Designing a minibinder for ribosomal protein L24

The target is protein L24 of the large (50S) ribosomal subunit from Proteiniclasticum sp. QWL-01. The site is a surface of loops, strands and short helical turns, where lysines and arginines mingle with hydrophobic side chains.

Target sequence: MHVRKNDKVVVISGNDKGVKSEILEAHPKKGTVLVKDVNIVTKHLKASKNAMKSEIVKMEAPINSSKVMLWCETCKKGVRPSYRFREDGAKVRYCKACDSEL

Starting binder, a helical protein of 63 residues: QPPFEDEDSDEGQMWLDVQFEDWLRRRYPELYARLDQLSPEEYAAARHDAWMEWYPAYEAANQ

This is the structural model for those sequences.
């Protein structure tokens, strides 16, 4: 996918459009991602016999990876990653506009 | 055939991206040639749709 775990991203469509955050999990098989503080849903956890654990919790639910882009802080926009080799030979993602490593 | 044991590692994710980019260039050469001309929204949607075509075939071939 164009994004992966721990990437800085911006939400580019939907109810959370414009939110900048990070990828908590990437799910390549489903084409979805979990984005911190994005697409928060309410779940009630099934309690043990202790009623204090039967409560409503909020957590991120998967969103389609088409709704996010890598965030380039220098360019202040969502960007398409480009690929190049560093001097040490490693292949890395970078922002073509500002040459920063992503 | 992947050279990694952990797909979630930076190396594993980079390898997947390289394999996918190579496949995309062959499968949809006109789209690939114009990727830099797409808006962020167009790019993300097109890449997602192509990924959903590629990844199941890649996964099946590597079982």
């Amino acid at each position: 996918m164009h994004v992966r775990k721990n990437d800085k991203v911006v939400v580019i469509s939907g109810n959370d459009k414009g939110v900048k955050s990070e990828i908590l999990e990437a799910h390549p098989k489903k084409g979805t991602v979990l984005v911190k503080d994005v697409n928060i849903v309410t779940k009630h956890l099934k309690a043990s016999k202790n009623a204090m654990k039967s409560e409503i919790v909020k957590m991120e639910a998967p969103i389609n990876s088409s709704k996010v882009m890598l965030w380039c802080e220098t360019c202040k926009k969502g960007v398409r990653p480009s690929y190049r080799f560093r001097e040490d030979g490693a292949k890395v993602r970078y922002c073509k506009a500002c040459d920063s490593e992503l | 055939q992947p050279p990694f044991e952990d797909e979630d590692s930076d190396e594993g994710q980079m390898w997947l991206d390289v394999q996918f980019e190579d496949w995309l260039r062959r499968r949809y050469p006109e789209l690939y040639a114009r990727l830099d001309q797409l808006s962020p929204e167009e790019y993300a949607a097109a890449r997602h749709d192509a990924w959903m075509e590629w990844y199941p075939a890649y996964e099946a071939a590597n079982q």

At the outset, the binder's first helix lies against target Arg4, Tyr83, Lys91 and Val92, and its second meets Arg80 and Lys96. Its third runs from target Ile12 and Met69, past Asn64 and Ser66, to Pro28 and Lys29. Every structure and binding effect here comes from computation, not measurement. Each step mutates the parent sequence, meaning the best design up to that point.

1. Is the Glu59→Asp variant predicted to bind the target more strongly? Result: No, it appears comparable. In the binder's third helix, Glu59 packs against target Lys29 and forms a salt bridge with it. The shorter aspartate gives up the packing but retains the bridge, suggesting that either acid serves here. The parent sequence keeps Glu59.

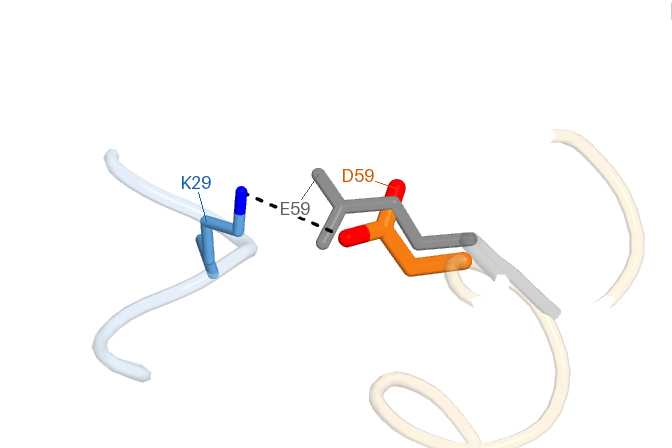
Binder Glu59→Asp beside target Lys29, with the old side chain gray, the new one orange and the target residue blue. In every panel, a dashed line is a polar contact in that particular model; the text goes by what most predictions agree on, which may be fewer bonds.

2. How would Gln13→Asp + Asp36→Gln change the binder's engagement with the target? Result: It weakens predicted engagement. Binder Gln13, in the first helix, rests on target Arg4, while Asp36, in the second, forms salt bridges with target Arg80 and Lys96. Neutral glutamine cannot replace that charge pairing, a plausible cost. However, the variant has no reliable modelled arrangement and neither mutation is tested alone, so the cause stays open. Both are dropped.

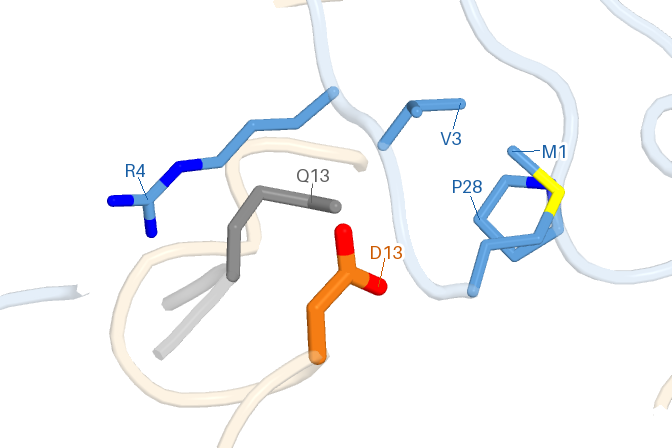
Binder Gln13→Asp with target Met1, Val3, Arg4 and Pro28.

3. Does Asp10→Tyr + Met52→Trp leave the binder better or worse off than the parent sequence? Result: Worse, by prediction. Binder Asp10, in the first helix, has a backbone hydrogen bond with target Arg4, and Met52, in the third, leans on target Lys30. The variant cannot be placed with confidence. Either large ring might crowd the interface, or the acid near Arg4 might be missed. Neither mutation stays.

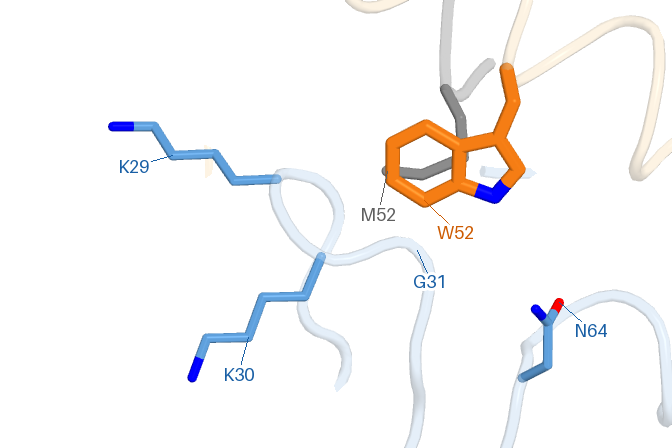
Binder Met52→Trp with target Lys29, Lys30, Gly31 and Asn64.

4. Does Gln13→Ser + Tyr43→Phe leave binding unchanged? Result: No, predicted binding goes up. Binder Ser13 still touches target Arg4 and adds a backbone-to-backbone hydrogen bond with Met1. In the third helix, Phe43 keeps target Met69 and Arg80 while exchanging His2 for Ile12. Binder Asp10 gains a salt bridge to Arg4 and Asp17 reaches His2, although some contacts, including the Asp36 bridge to target Lys96, disappear. The smaller serine may let the first helix settle closer, but this step cannot divide the credit. Both mutations enter the parent sequence.

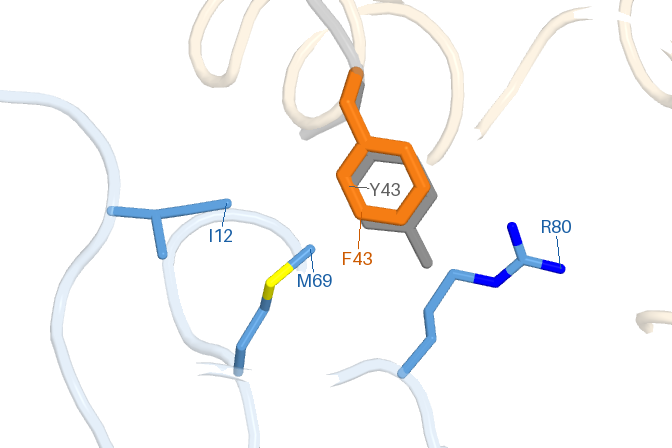
Binder Tyr43→Phe with target Ile12, Met69 and Arg80.

5. Could you say whether Glu21→Ala is a favourable change for binding? Result: No, it is predicted to be strongly unfavourable. In the current parent sequence, Glu21 extends from the first helix to form a salt bridge with target Arg80. Alanine has neither the reach nor the charge for this, and no dependable complex emerges. This single mutation suggests that the bridge matters, and Glu21 remains.

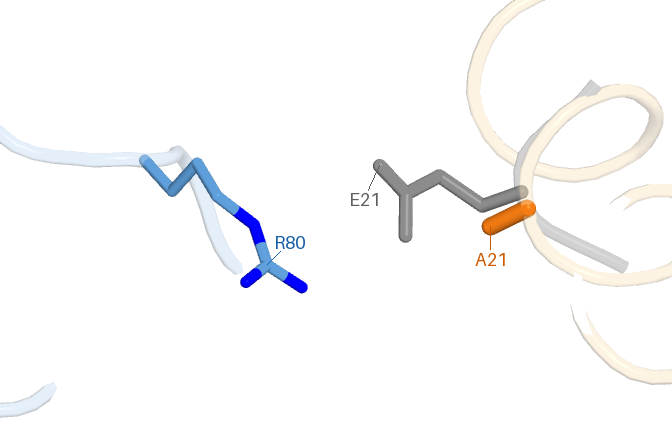
Binder Glu21→Ala with target Arg80.

6. What happens to binding in the Ala44→Thr variant? Result: It is expected to go down. Binder Ala44, in the third helix, sits against target Ser66 and Lys67. Threonine touches His2, Ile12, Ser66 and Met69 and hydrogen-bonds to the Ser66 backbone. Yet the first helix rearranges its contacts, and binder Glu21 loses its bridge to target Arg80. The branched side chain may shift the whole binder, so that a local gain costs more elsewhere. Alanine is kept.

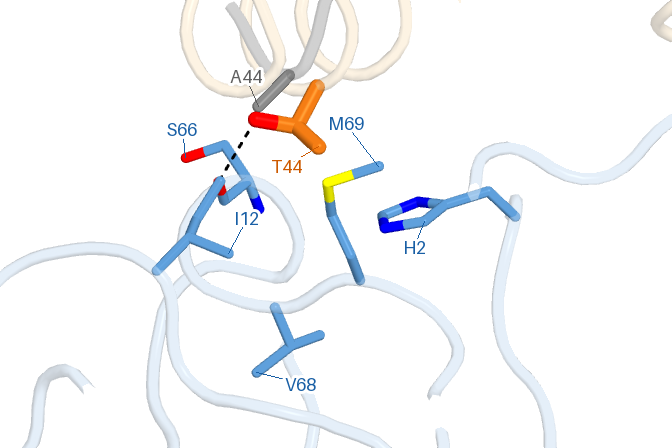
Binder Ala44→Thr with target His2, Ile12, Ser66, Val68 and Met69.

7. Is the His48→Gly variant predicted to bind more strongly? Result: Yes, it appears to bind much more strongly. Binder His48, one helical turn beyond Ala44, packs against target Asn64, whereas glycine only grazes Asn64 and Ser66. No new contact accounts for the gain. Perhaps removing the ring lets the helix seat more comfortably, enough to outweigh glycine's usual cost to helix stability. Gly48 joins the parent sequence.

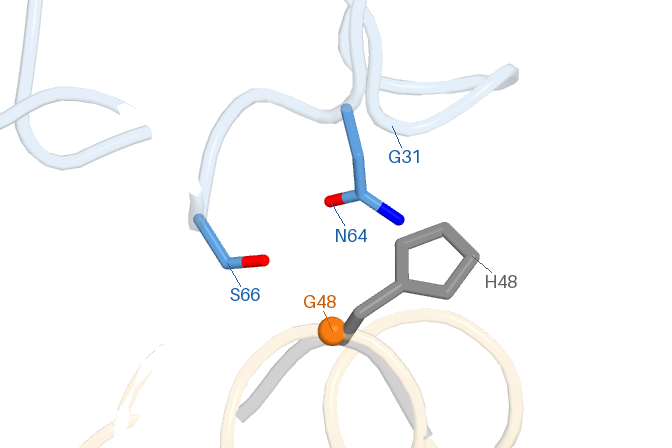
Binder His48→Gly with target Gly31, Asn64 and Ser66.

8. How would Asp36→Glu + Glu41→Gln change engagement with the target? Result: It greatly weakens predicted engagement. Binder Asp36 forms a salt bridge with target Arg80, and Glu41, early in the third helix, forms one with target Lys17. One mutation lengthens an acid and the other removes a charge. Either could disturb its pairing, but the variant's placement is too uncertain to tell. The parent sequence stands.

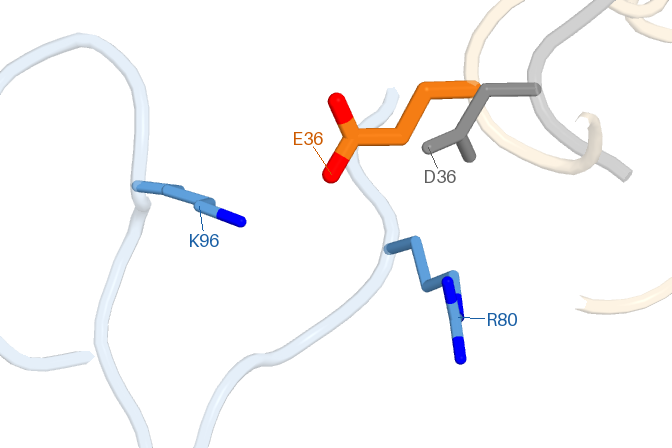
Binder Asp36→Glu with target Arg80 and Lys96.

9. Tell me whether Ser9→Thr leaves the binder better or worse off. Result: Worse, in the prediction. Binder residue 9 lies in the loop before the first helix, and both serine and threonine only brush target Arg4. The contacts do not explain the decline, so Ser9 stays without a clear structural reason.

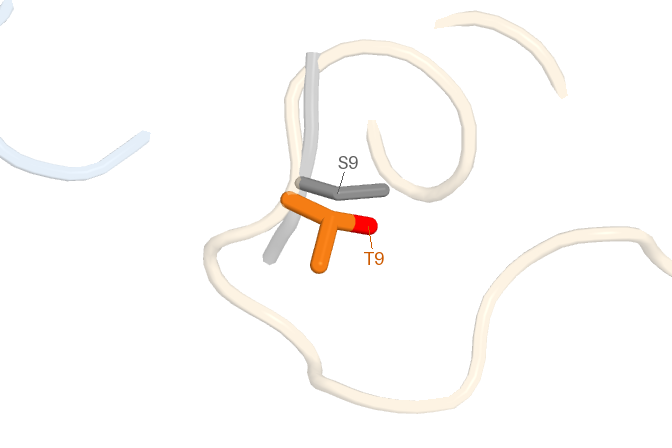
Binder Ser9→Thr, with no target residue near enough to be drawn.

10. Does Leu16→Gln + Pro40→Gly leave binding unchanged? Result: No, computed binding goes down. In the binder's first helix, Leu16 packs against target Pro28, whereas glutamine hydrogen-bonds to the backbone of target Met1. At the start of the third helix, Pro40 rests on target Ile12, whereas glycine scarcely reaches Ile12 and Ser13. Both mutations surrender hydrophobic packing, which the new hydrogen bond apparently fails to repay. Their separate effects are unknown, and both are discarded.

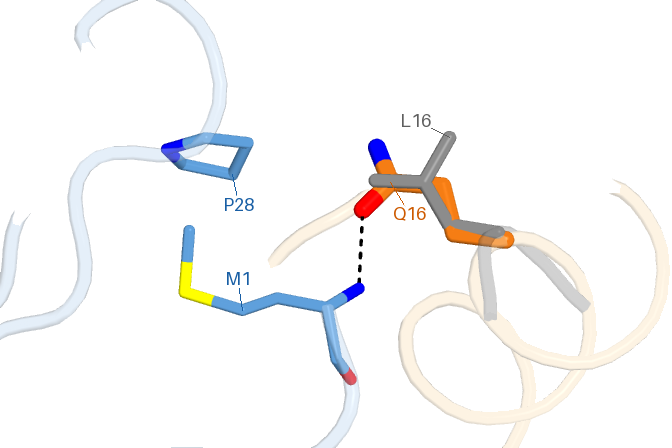
Binder Leu16→Gln with target Met1 and Pro28.

11. Would Pro40→Arg + Arg47→His be a favourable change? Result: No, it is predicted to be very unfavourable. Binder Pro40 covers target Ile12, and Arg47, farther along the third helix, lies against target His2 and Ser66. The variant finds no convincing fit. A long, charged arginine may suit the Ile12 patch poorly, or histidine may fall short of the contacts Arg47 makes. The pair is set aside.

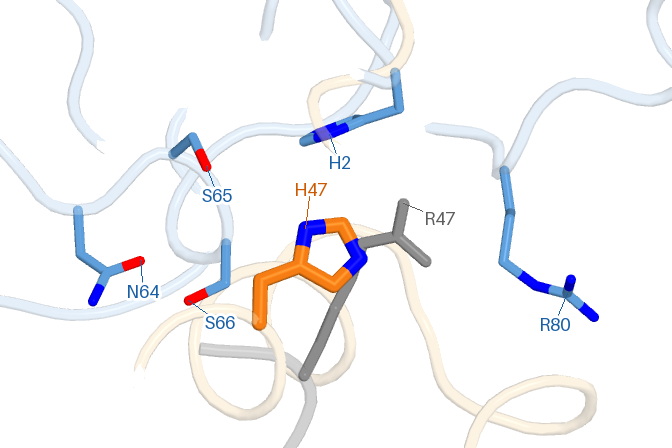
Binder Arg47→His with target His2, Asn64, Ser65, Ser66 and Arg80.

12. What happens to binding in the Phe43→Tyr variant? Result: It is expected to go up. This restores the binder's original residue, and both rings pack against target Ile12, Met69 and Arg80. Binder Met52 loses touch with target Lys30, and the contacts do not reveal why the hydroxyl helps. The reversal hints that Ser13 drove the gain in step 4, although Gly48 has since changed the setting. Tyr43 is carried forward.

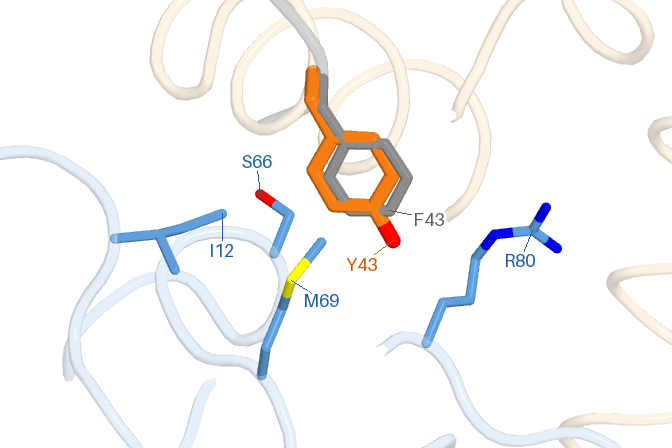
Binder Phe43→Tyr with target Ile12, Ser66, Met69 and Arg80.

13. Is the Asp17→Leu variant predicted to bind more strongly? Result: No, it appears to bind far more weakly. From the binder's first helix, Asp17 nestles against target Met1, His2 and Tyr83 and hydrogen-bonds to that tyrosine. Leucine's side chain cannot make such a bond, and the variant has no trustworthy position on the target. This spot seems to need a polar partner, so Asp17 is retained.

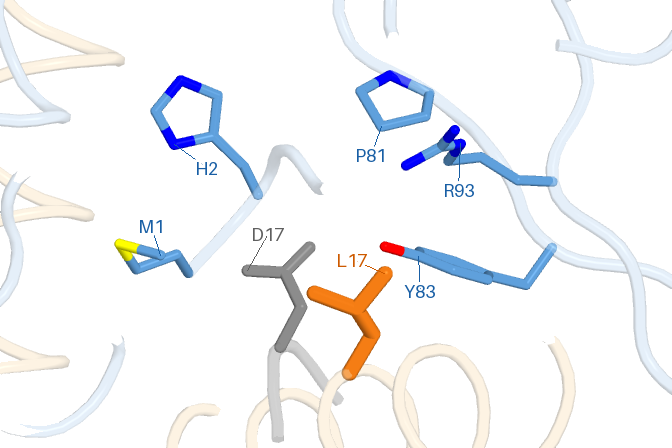
Binder Asp17→Leu with target Met1, His2, Pro81, Tyr83 and Arg93.

14. How would Tyr32→Leu change engagement with the target? Result: It sharply weakens predicted engagement. Binder Tyr32, in the second helix, makes only glancing contact with target Arg80, yet with leucine the complex cannot be modelled confidently. So slight a contact hardly explains the loss. The ring may instead support the binder's fold or its neighbours around Arg80. Tyrosine stays.

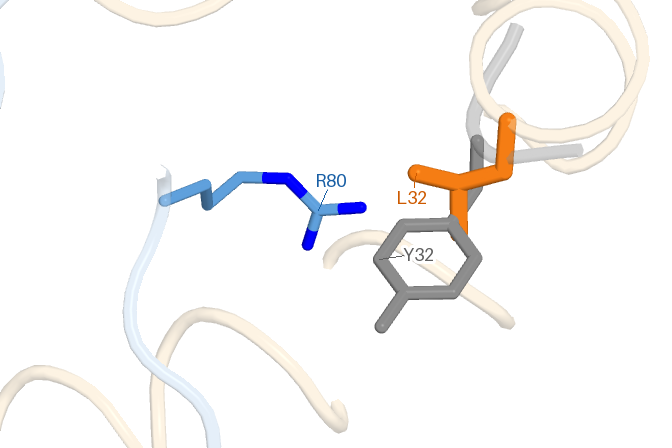
Binder Tyr32→Leu with target Arg80.

15. Does Leu35→Tyr leave the binder better or worse off? Result: Much worse, by prediction. From the second helix, both side chains pack against target Arg80. Farther away, binder Ser13 loses a hydrogen bond to target Arg4 and Ala44 leaves target Lys67, while new packing appears on target Lys5, Lys91 and His2. The larger ring may nudge the binder out of position, though these exchanges do not clearly explain so large a drop. Leu35 is kept.

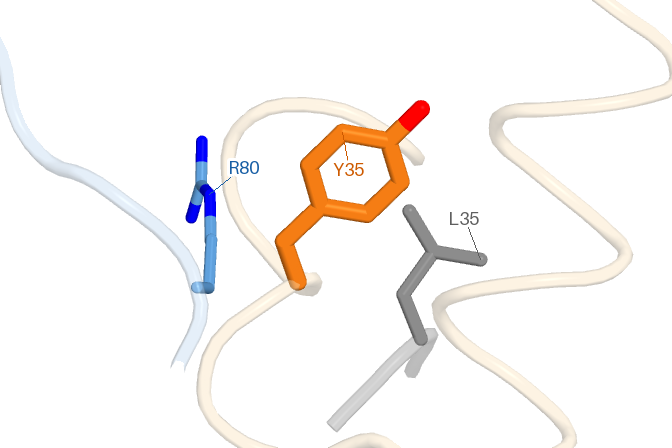
Binder Leu35→Tyr with target Arg80.

16. Does Glu7→Asp + Glu41→Phe leave binding unchanged? Result: No, predicted binding falls steeply. Binder Glu7, in the opening loop, touches target Pro28, and Glu41 pairs with target Lys17. Aspartate shortens the reach and phenylalanine removes the charge, and no reliable arrangement is found. Step 8 also loses this acid and fares badly, but each time a second mutation clouds the cause. Neither is adopted.

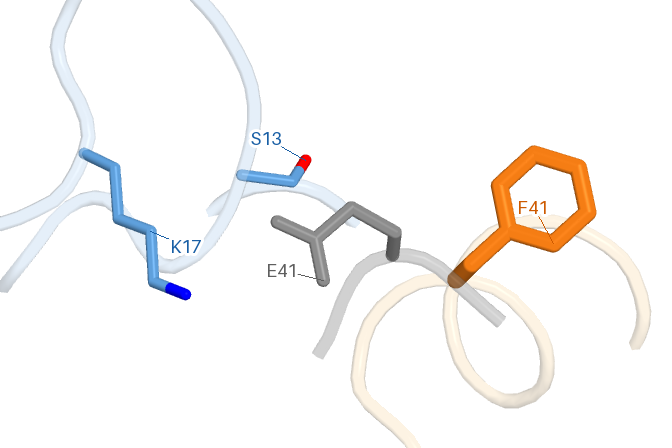
Binder Glu41→Phe with target Ser13 and Lys17.

The best design overall comes from step 12 and differs from the start by Gln13→Ser + His48→Gly. It is predicted to bind far better than the starting binder, with a confidently modelled interface.

Final sequence: QPPFEDEDSDEGSMWLDVQFEDWLRRRYPELYARLDQLSPEEYAAARGDAWMEWYPAYEAANQ

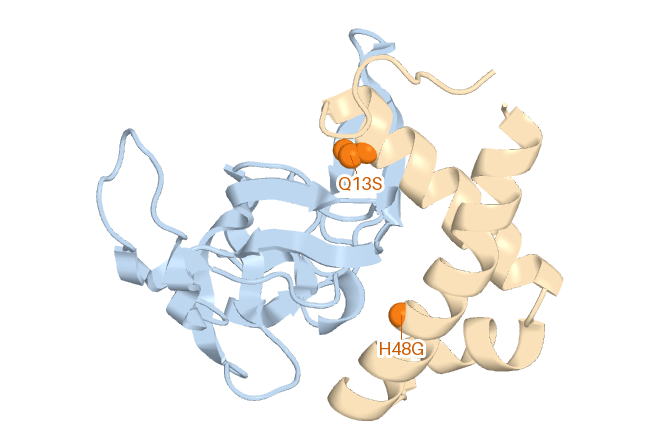
The whole final complex, with the target pale blue, the binder pale orange and the positions that differ from the start as orange spheres.

What, then, does this target want from a binder? The predictions favour acids facing its basic residues. The clearest case is binder Glu21 at target Arg80, with less direct support for Asp36 at Arg80, Glu41 at Lys17 and Asp10 at Arg4. Either acid serves at position 59, opposite target Lys29, and polar Asp17 suits target Tyr83.

They also favour small residues where the helices approach the target: Gly48 near Asn64, Ala44 against Ser66 and, less certainly, Ser13 beside Met1 and Arg4. Around these, binder Tyr43 covers target Ile12, Met69 and Arg80, Leu35 lies against Arg80, Pro40 meets Ile12 and Leu16 meets Pro28. Binder Met14, Trp51 and Tyr55 add packing but are never varied. The predictions argue against stripping the acids, adding bulk at binder positions 35, 44 or 48, and assuming that Ser9 or Tyr32 is free to change because it hardly meets the target.